The binder covers a surface of the MmcQ-like protein from Caulobacter mirabilis that is made of short stretches of strand and the loops beside them, with aromatic side chains set among charged ones. The binder is an antibody Fv, and its VH and VL chains are each numbered sequentially, not by an antibody numbering scheme. All structures and outcomes described here come from computation, and none has been measured.

Target sequence: MTNSARSPRVVMVRSDPSGSRLEPRNEGPPMTHADIRALALSLPEAEELPHFDRPSFRVRGKIFITLPPSKDGRDLVVLKLPPIVKESLQQTDPDAIVSLGAWEKPGSGWTQLDIGRMDSETLADLVRLAWRQVAPKRLIAGRANDRDL

Starting design: VH: DVQLQESGPSLVKPSQTLSLTCSVTGDSITSTDWSWIRKFPGNRLEYMGFVYSDGTVNYNPSLKSRISITRDTSKNQYYLDLNSVTTEDTATYYCANGGLNYWGQGTLVTVSA VL: DIVLTQSPATLSVTPGNSVSLSCRASQSIDDFLHWYQQKSHESPRLLIKYADELESGIPSRFSGSGSGTDFTLSINSVETEDFGMYFCQQDISWPMTFGGGTKLEIK

Predicted starting complex, target first:
Amino acid sequence: MTNSARSPRVVMVRSDPSGSRLEPRNEGPPMTHADIRALALSLPEAEELPHFDRPSFRVRGKIFITLPPSKDGRDLVVLKLPPIVKESLQQTDPDAIVSLGAWEKPGSGWTQLDIGRMDSETLADLVRLAWRQVAPKRLIAGRANDRDL
Amino acid sequence: DVQLQESGPSLVKPSQTLSLTCSVTGDSITSTDWSWIRKFPGNRLEYMGFVYSDGTVNYNPSLKSRISITRDTSKNQYYLDLNSVTTEDTATYYCANGGLNYWGQGTLVTVSA
Amino acid sequence: DIVLTQSPATLSVTPGNSVSLSCRASQSIDDFLHWYQQKSHESPRLLIKYADELESGIPSRFSGSGSGTDFTLSINSVETEDFGMYFCQQDISWPMTFGGGTKLEIK
Repeated sequence: MTNSARSPRVVMVRSDPSGSRLEPRNEGPPMTHADIRALALSLPEAEELPHFDRPSFRVRGKIFITLPPSKDGRDLVVLKLPPIVKESLQQTDPDAIVSLGAWEKPGSGWTQLDIGRMDSETLADLVRLAWRQVAPKRLIAGRANDRDL
Repeated sequence: DVQLQESGPSLVKPSQTLSLTCSVTGDSITSTDWSWIRKFPGNRLEYMGFVYSDGTVNYNPSLKSRISITRDTSKNQYYLDLNSVTTEDTATYYCANGGLNYWGQGTLVTVSA
Repeated sequence: DIVLTQSPATLSVTPGNSVSLSCRASQSIDDFLHWYQQKSHESPRLLIKYADELESGIPSRFSGSGSGTDFTLSINSVETEDFGMYFCQQDISWPMTFGGGTKLEIK
């Protein structure tokens, strides 16, 4: 069961122009920049600081999330993820991945996502995972239940 | 707010190494990627290279092995070294952030005997 | 390397009129095309990112359009402070490249 097992979810089947049957998906309202901001700031020692033209979220100066300006009416997020997680998202959510172009570093976990194309529970888990990439080990070790993050 | 400032010599002799410093204030240089760009006489711009937030580098192949970009995180500075310069390296040199929306004011370097 | 070809090389305009500047890429760059203004004795200034997204603080008389290989910067009702050089730049692939520029000058 997922972290939301007590709340039944509306299962939506997306239309597919090819005519093939699509698998059911977990659909909630997409997260917003405000939702991501609130979640990021709820994490231990997380601080918001300006990063050029966008907000950044940091633990002891180390960025784990930035919120780029909207692109083509789409809200974006950049997260520091483990490289294997980025590779998994490229397979499972390819339409949510937004290329960093020439700034892509092979083997890097820095990942830009179209928020509107991400399942909100999955994106929330990715926010917490990004925090883990920069958080001191003592903050991680002191957490008996990651649900509270 | 983030500010960038280039510094270094304005005159370099052919065959020497051109060395420039970019001083960054307002944020740590480990927070993002940082670039060197130059503008030749005649308004041609060339993107020379950049350093990633983790300290690794990416160089324009046109500069081959002549270019080196390094940084000193304790001074919040990053550097350009361009070896074996010729008069063709005369240009205004700029440092900038990865998004190229924050630039230094530029420094003219003349390569002349 | 991806070549960006800007045209015209020079564009003379009377203030109050509108203009369009062209940038064409040698291969598709999707929307990874950015526009810069550079006035005499100044550093380049980002105007438009990702083909059509206005940078914060840039007047709304500037706009961009296009995707793929053909891009346009438009300036509605040119003002005297708009004269100078305009460059397009791509960052879809390394090395990042700039166009040769368009000089916008008073007619």

In the starting model, VH lies against the target's His51 and Phe52 and reaches across to Lys105. VL meets the target's Asp53, Lys71 and Asp72, and both chains touch the loop running from Ser99 to Lys105. Each trial edits the working design, the best one so far, and is compared with it. Residues marked VH or VL belong to the binder, and all others to the target.

## Trial 1: VH 50

Changing VH phenylalanine 50 to tyrosine, in CDR-H2, makes computed binding go down sharply. The phenylalanine packs against the target's Trp103, whereas the variant cannot be placed on the target with confidence. The added hydroxyl may find neither room nor a polar partner there, but without a reliable pose this is conjecture. The starting design remains the working design.

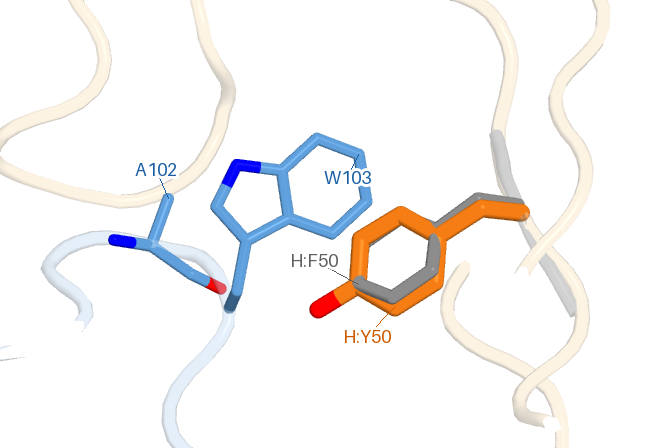
VH phenylalanine 50 to tyrosine near the target's Ala102 and Trp103, with the variant laid onto the earlier pose, the old side chain gray, the new one orange and target residues blue. Dashes in these pictures mark polar contacts in a single prediction; only those that persist from model to model count as bonds in the text.

## Trial 2: VH 53 and 100

With VH serine 53 to aspartate in CDR-H2 and VH leucine 100 to tyrosine in CDR-H3, the design is much more likely to bind, by the model. The serine only grazes the target's Trp110, while the aspartate forms a hydrogen bond with it, as suits a carboxylate near an indole NH. The leucine has no consistent partner, but the tyrosine both packs against Trp103 and hydrogen-bonds to it.

Elsewhere, VH Tyr52 gains a hydrogen bond to the Trp103 backbone, and VL Asp91 loses its bond to that residue. A like-charge approach between VL Glu53 and Asp72 disappears, and another appears between VL Lys49 and Arg54. This trial cannot divide the credit between the edits, and both are carried forward.

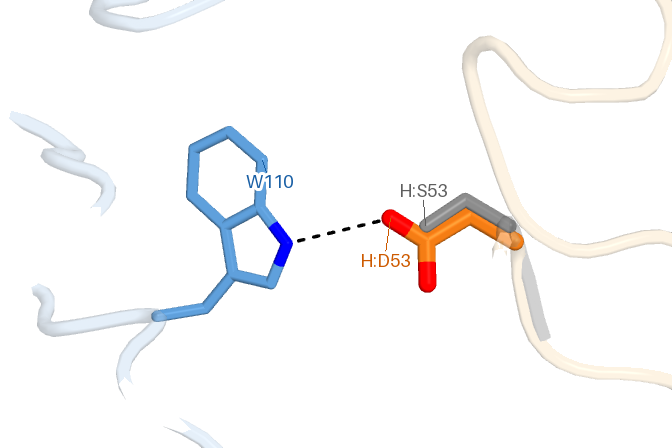
VH serine 53 to aspartate, with the target's Trp110.

## Trial 3: VH 52

VH tyrosine 52 to histidine, in CDR-H2, is computed to be strongly unfavorable. The tyrosine packs against the target's Trp103 and Lys105 and hydrogen-bonds to the backbone of Trp103 and Glu104. In the variant the pose shifts, and the histidine merely brushes Glu48. The salt bridge from VH Asp54 to Lys105 is lost, as is the packing of VH Thr56 on Lys105 and VH Trp34 on Phe52. The smaller, more polar ring seems unable to hold this loop, and the edit is dropped.

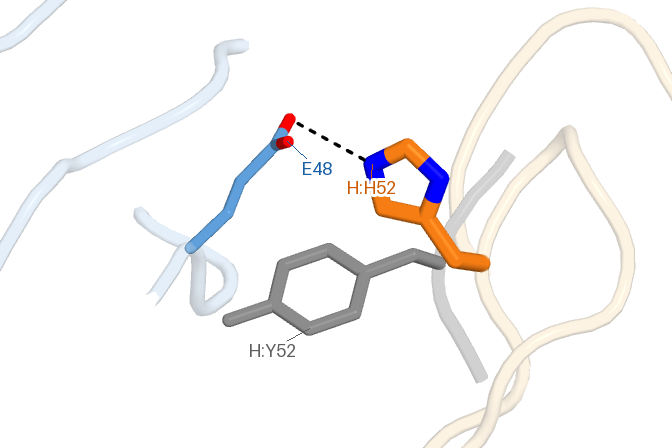
VH tyrosine 52 to histidine, with the target's Glu48 and the old binder laid onto the new pose.

## Trial 4: VH 52

Computed binding goes up when the edit is VH tyrosine 52 to tryptophan. The indole still packs against the target's Trp103 and Lys105, although the tyrosine's hydrogen bonds to the backbone are gone. As the pose shifts, VL Phe32 gains contact with the target's Leu100, and VH Thr56 stops packing on Lys105. Together with the histidine result, this suggests that a broad aromatic face matters more here than hydrogen bonding. The tryptophan joins the working design.

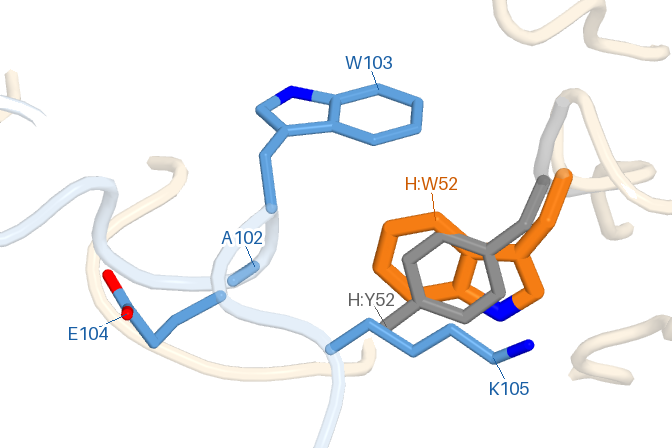
VH tyrosine 52 to tryptophan, with the target's Ala102, Trp103, Glu104 and Lys105.

## Trial 5: VH 99

VH glycine 99 to proline, in CDR-H3, brings a large rise in computed binding. The glycine makes no lasting contact, whereas the proline packs against the target's Trp103. Proline sits well on aromatic faces and restricts the backbone, and either property could contribute.

The pose moves again. Framework residue VH Tyr47 now touches Trp103, VH Trp52 reaches Glu104, and VH Tyr100 leaves Trp103 to pack against His51. The like-charge approach of VL Lys49 to Arg54 also disappears. The gain may reflect this whole rearrangement, and the proline is kept.

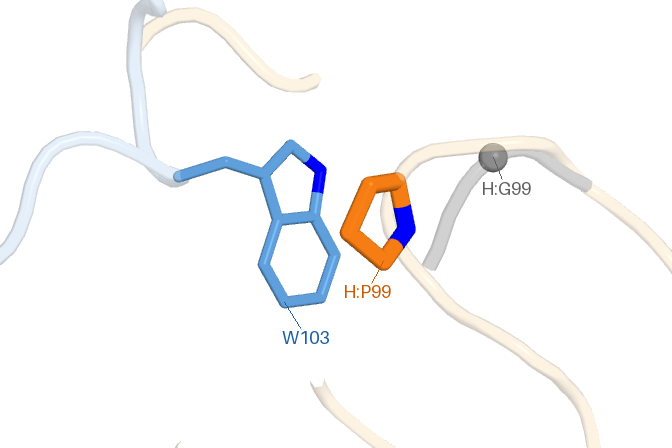
VH glycine 99 to proline, with the target's Trp103.

## Trial 6: VH 99

After VH proline 99 to tryptophan, the design is less likely to bind, by the model. The tryptophan keeps the contact with the target's Trp103 and extends to Leu100, Met1 and Thr2, while VL Asp52 gains a salt bridge to Arg6. However, VH Trp52 loses Glu104, VL Phe32 loses Leu100, and the salt bridge between VL Lys49 and the target's Asp53 breaks. The new contacts, mostly with a possibly mobile N-terminus, apparently do not replace the proline's compact fit. The proline stays.

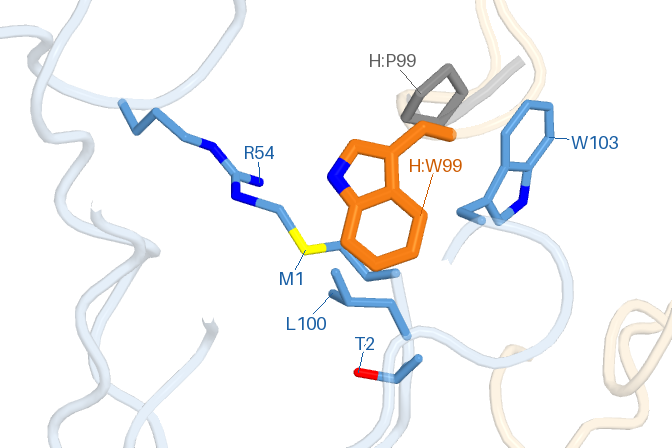
VH proline 99 to tryptophan, with the target's Met1, Thr2, Arg54, Leu100 and Trp103.

## Trial 7: VH 32 and 33

The CDR-H1 pair of VH threonine 32 to asparagine and VH aspartate 33 to glutamate is computed to be unfavorable. The asparagine preserves the threonine's packing on the target's His51 and Phe52 and adds a hydrogen bond to His51. The glutamate lies against Trp103, as the aspartate does. Only the contact between VH Trp52 and Glu104 is lost, so the contacts explain little of the decline. Neither edit can be singled out, and neither is kept.

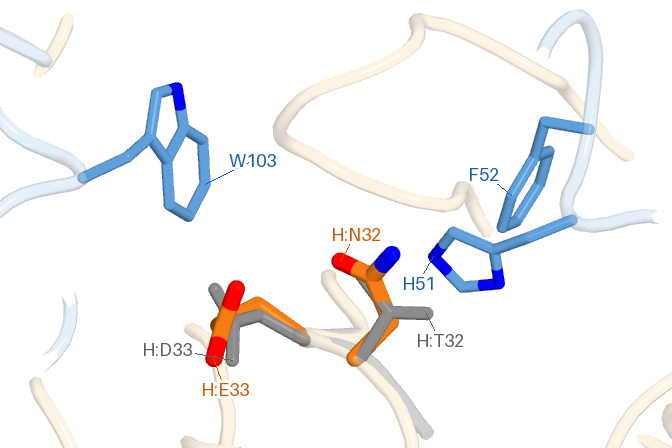
VH threonine 32 to asparagine and aspartate 33 to glutamate, with the target's His51, Phe52 and Trp103.

## Trial 8: VH 98

Replacing VH glycine 98 with methionine, in CDR-H3, lowers computed binding. The glycine scarcely reaches the target's Trp103 and the methionine packs against it, but VL Lys49 loses its salt bridge to the target's Asp53. A side chain here may crowd the interface or disturb a loop shape that glycine permits. The working design retains glycine.

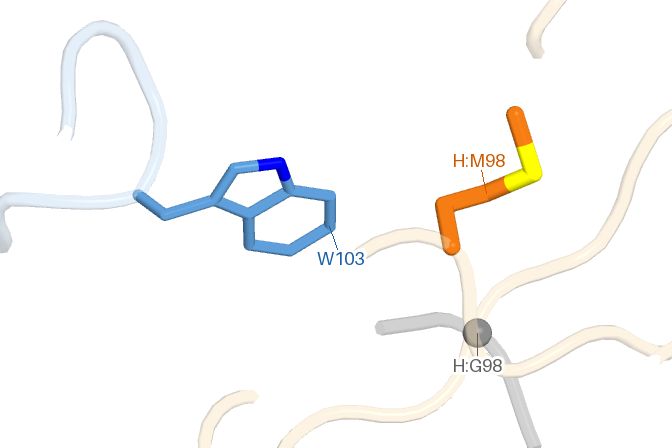
VH glycine 98 to methionine, with the target's Trp103.

## Trial 9: VH 100

Reverting VH tyrosine 100 to leucine leaves the design less likely to bind, by the model. In the working design, the tyrosine hydrogen-bonds to the target's His51 and packs against His51, Phe52 and Arg54. The leucine holds none of these contacts. VH Asp27 also loses its hydrogen bond to His51, VH Trp52 loses Glu104, and VH Pro99 loses Trp103. This reversion isolates a contribution from the tyrosine in the present design, plausibly because a ring with a hydroxyl suits a patch that is both aromatic and polar. The tyrosine remains.

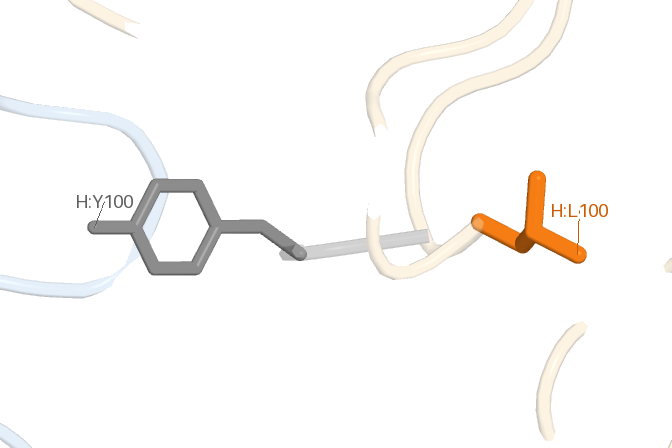
VH tyrosine 100 to leucine, with the old binder laid onto the new pose and no target residue near enough to draw.

## Trial 10: VH 27 and VL 32

Computed binding falls steeply with VH aspartate 27 to asparagine in CDR-H1 and VL phenylalanine 32 to proline in CDR-L1. The neutral asparagine keeps the hydrogen bond to the target's His51 but cannot form the salt bridge to Arg58. The proline gives up all of the phenylalanine's packing on the target's Ser99, Leu100 and Gly101. The salt bridge from VL Lys49 to the target's Asp53 is lost too. Either edit could account for much of the fall, and both are discarded.

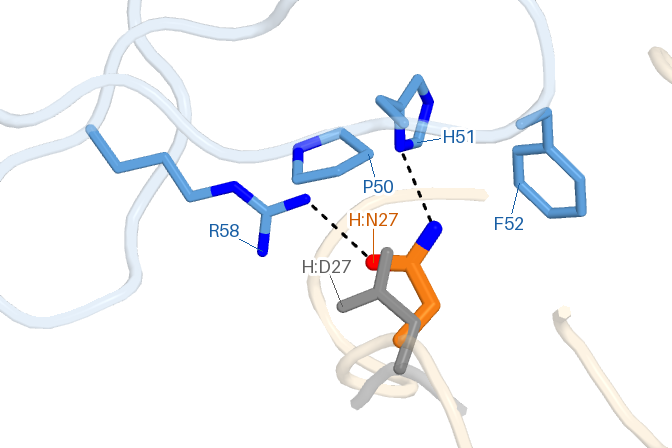
VH aspartate 27 to asparagine, with the target's Pro50, His51, Phe52 and Arg58.

## Trial 11: VH 35 and 98

Together, VH serine 35 to alanine in CDR-H1 and VH glycine 98 to alanine in CDR-H3 are computed to be unfavorable. Both original residues lightly touch the target's Trp103, and neither alanine makes a stable contact. VH Trp52 loses Glu104, and VH Tyr100 no longer packs on His51. As with methionine, the result fits a preference for glycine at VH 98, although the serine edit may be responsible. The working design is unchanged.

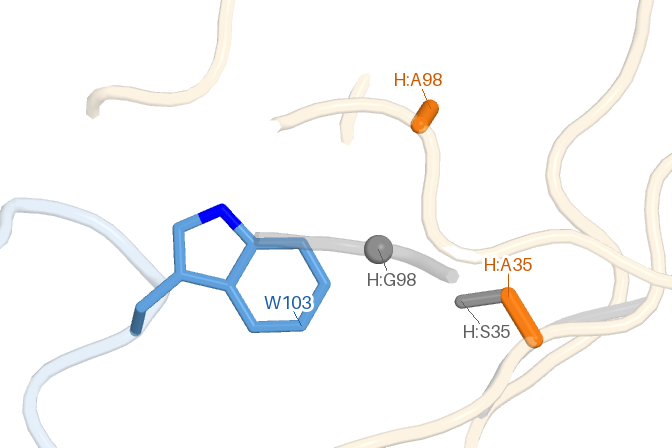
VH serine 35 to alanine and glycine 98 to alanine, with the target's Trp103.

## Trial 12: VH 52

Returning VH tryptophan 52 to tyrosine makes computed binding go down. The tryptophan packs against the target's Trp103, Glu104 and Lys105. The tyrosine packs only on Lys105, though it regains a hydrogen bond to the Glu104 backbone, and VL Phe32 loses the target's Leu100. The larger ring is thus still preferred with VH Pro99 present, probably for its wider coverage, and it is retained.

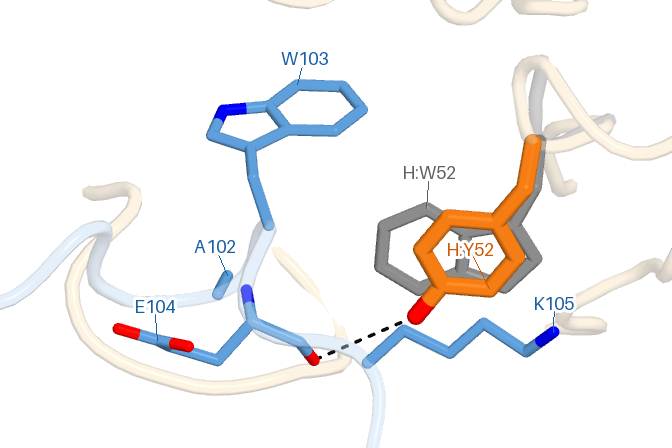
VH tryptophan 52 to tyrosine, with the target's Ala102, Trp103, Glu104 and Lys105.

## Trial 13: VH 97

VH asparagine 97 to valine, in CDR-H3, leaves computed binding about level. Both side chains pack against the target's Phe52, which suggests that this contact does not depend on the amide. The asparagine stays.

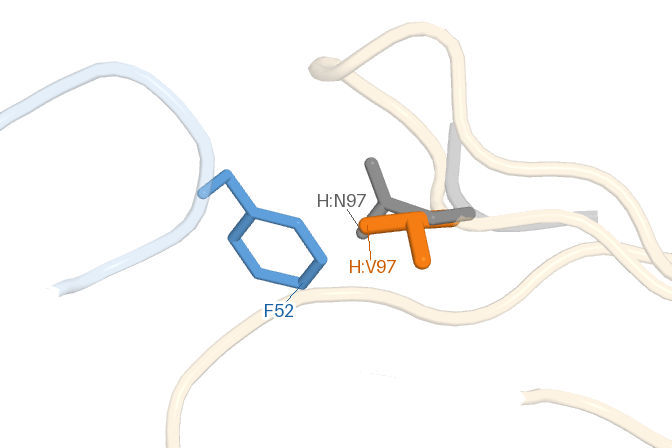
VH asparagine 97 to valine, with the target's Phe52.

## Trial 14: VL 93

With VL serine 93 to threonine, in CDR-L3, the design is about as likely to bind as before, by the model. Each residue only skims the target's Ala102, so the extra methyl group appears to find nothing to engage. The edit is not adopted.

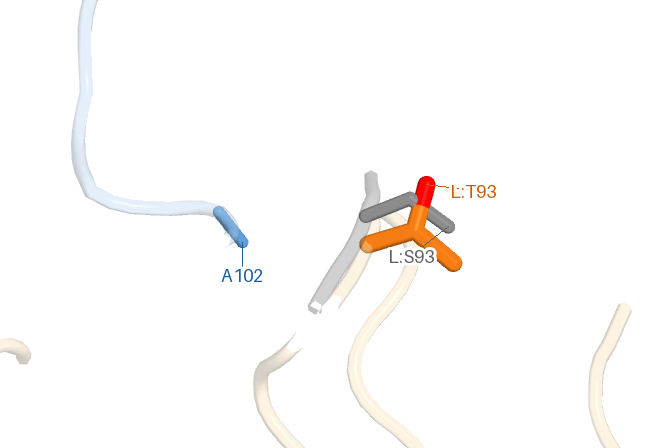
VL serine 93 to threonine, with the target's Ala102.

## Trial 15: VL 93

VL serine 93 to tryptophan is computed to be roughly neutral. Even this large ring makes only marginal contact with the target's Ala102, so the side chain probably points away from the interface. The serine is retained.

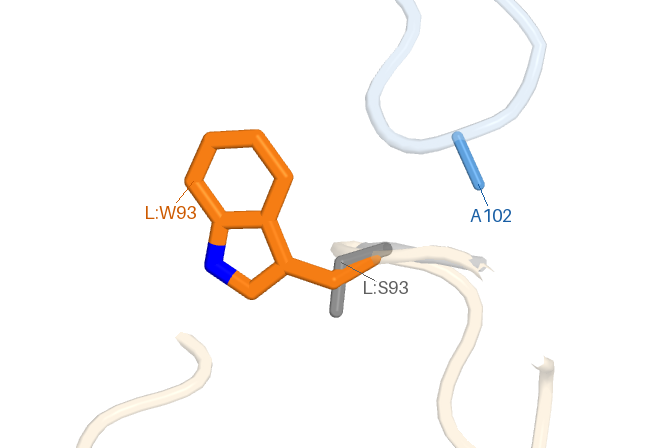
VL serine 93 to tryptophan, with the target's Ala102.

## Final design and target preferences

The best design overall is the one reached in trial 5. It carries VH tyrosine 52 to tryptophan, serine 53 to aspartate, glycine 99 to proline and leucine 100 to tyrosine, with VL unchanged. By the model, it is far more likely to bind than the starting design, and its interface is predicted with confidence.

Final sequence: VH: DVQLQESGPSLVKPSQTLSLTCSVTGDSITSTDWSWIRKFPGNRLEYMGFVWDDGTVNYNPSLKSRISITRDTSKNQYYLDLNSVTTEDTATYYCANGPYNYWGQGTLVTVSA VL: DIVLTQSPATLSVTPGNSVSLSCRASQSIDDFLHWYQQKSHESPRLLIKYADELESGIPSRFSGSGSGTDFTLSINSVETEDFGMYFCQQDISWPMTFGGGTKLEIK

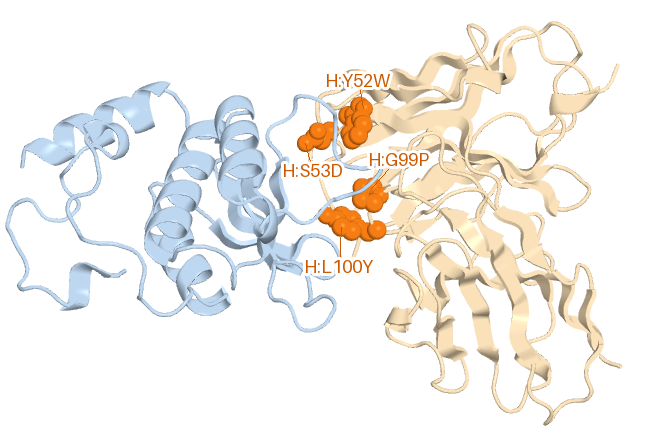
The final complex, with the target pale blue, the binder pale orange and the side chains that differ from the start as orange spheres.

The predictions favor a binder that encloses the target's Trp103 and its loop, using phenylalanine at VH 50, a broad tryptophan ring at VH 52 and a compact proline at VH 99. At the patch formed by His51, Phe52 and Arg54, they favor tyrosine over leucine at VH 100. The best model also pairs VH Asp53 with Trp110 and lays VL Phe32 along Ser99 to Gly101. Its salt bridges join VH Asp27 to Arg58, VH Asp54 to Lys105, VL Asp31 to Lys71 and VL Lys49 to the target's Asp53, although none of these pairings is tested alone.

VH 97 and VL 93 tolerate the substitutions tried without a predicted gain. The predictions argue against tyrosine at VH 50, smaller rings at VH 52, added bulk at VH 98, tryptophan in place of proline at VH 99, and giving up the VH 27 charge and the VL 32 ring together. They favor a close fit around Trp103 that preserves the surrounding interface over new contacts that displace existing ones.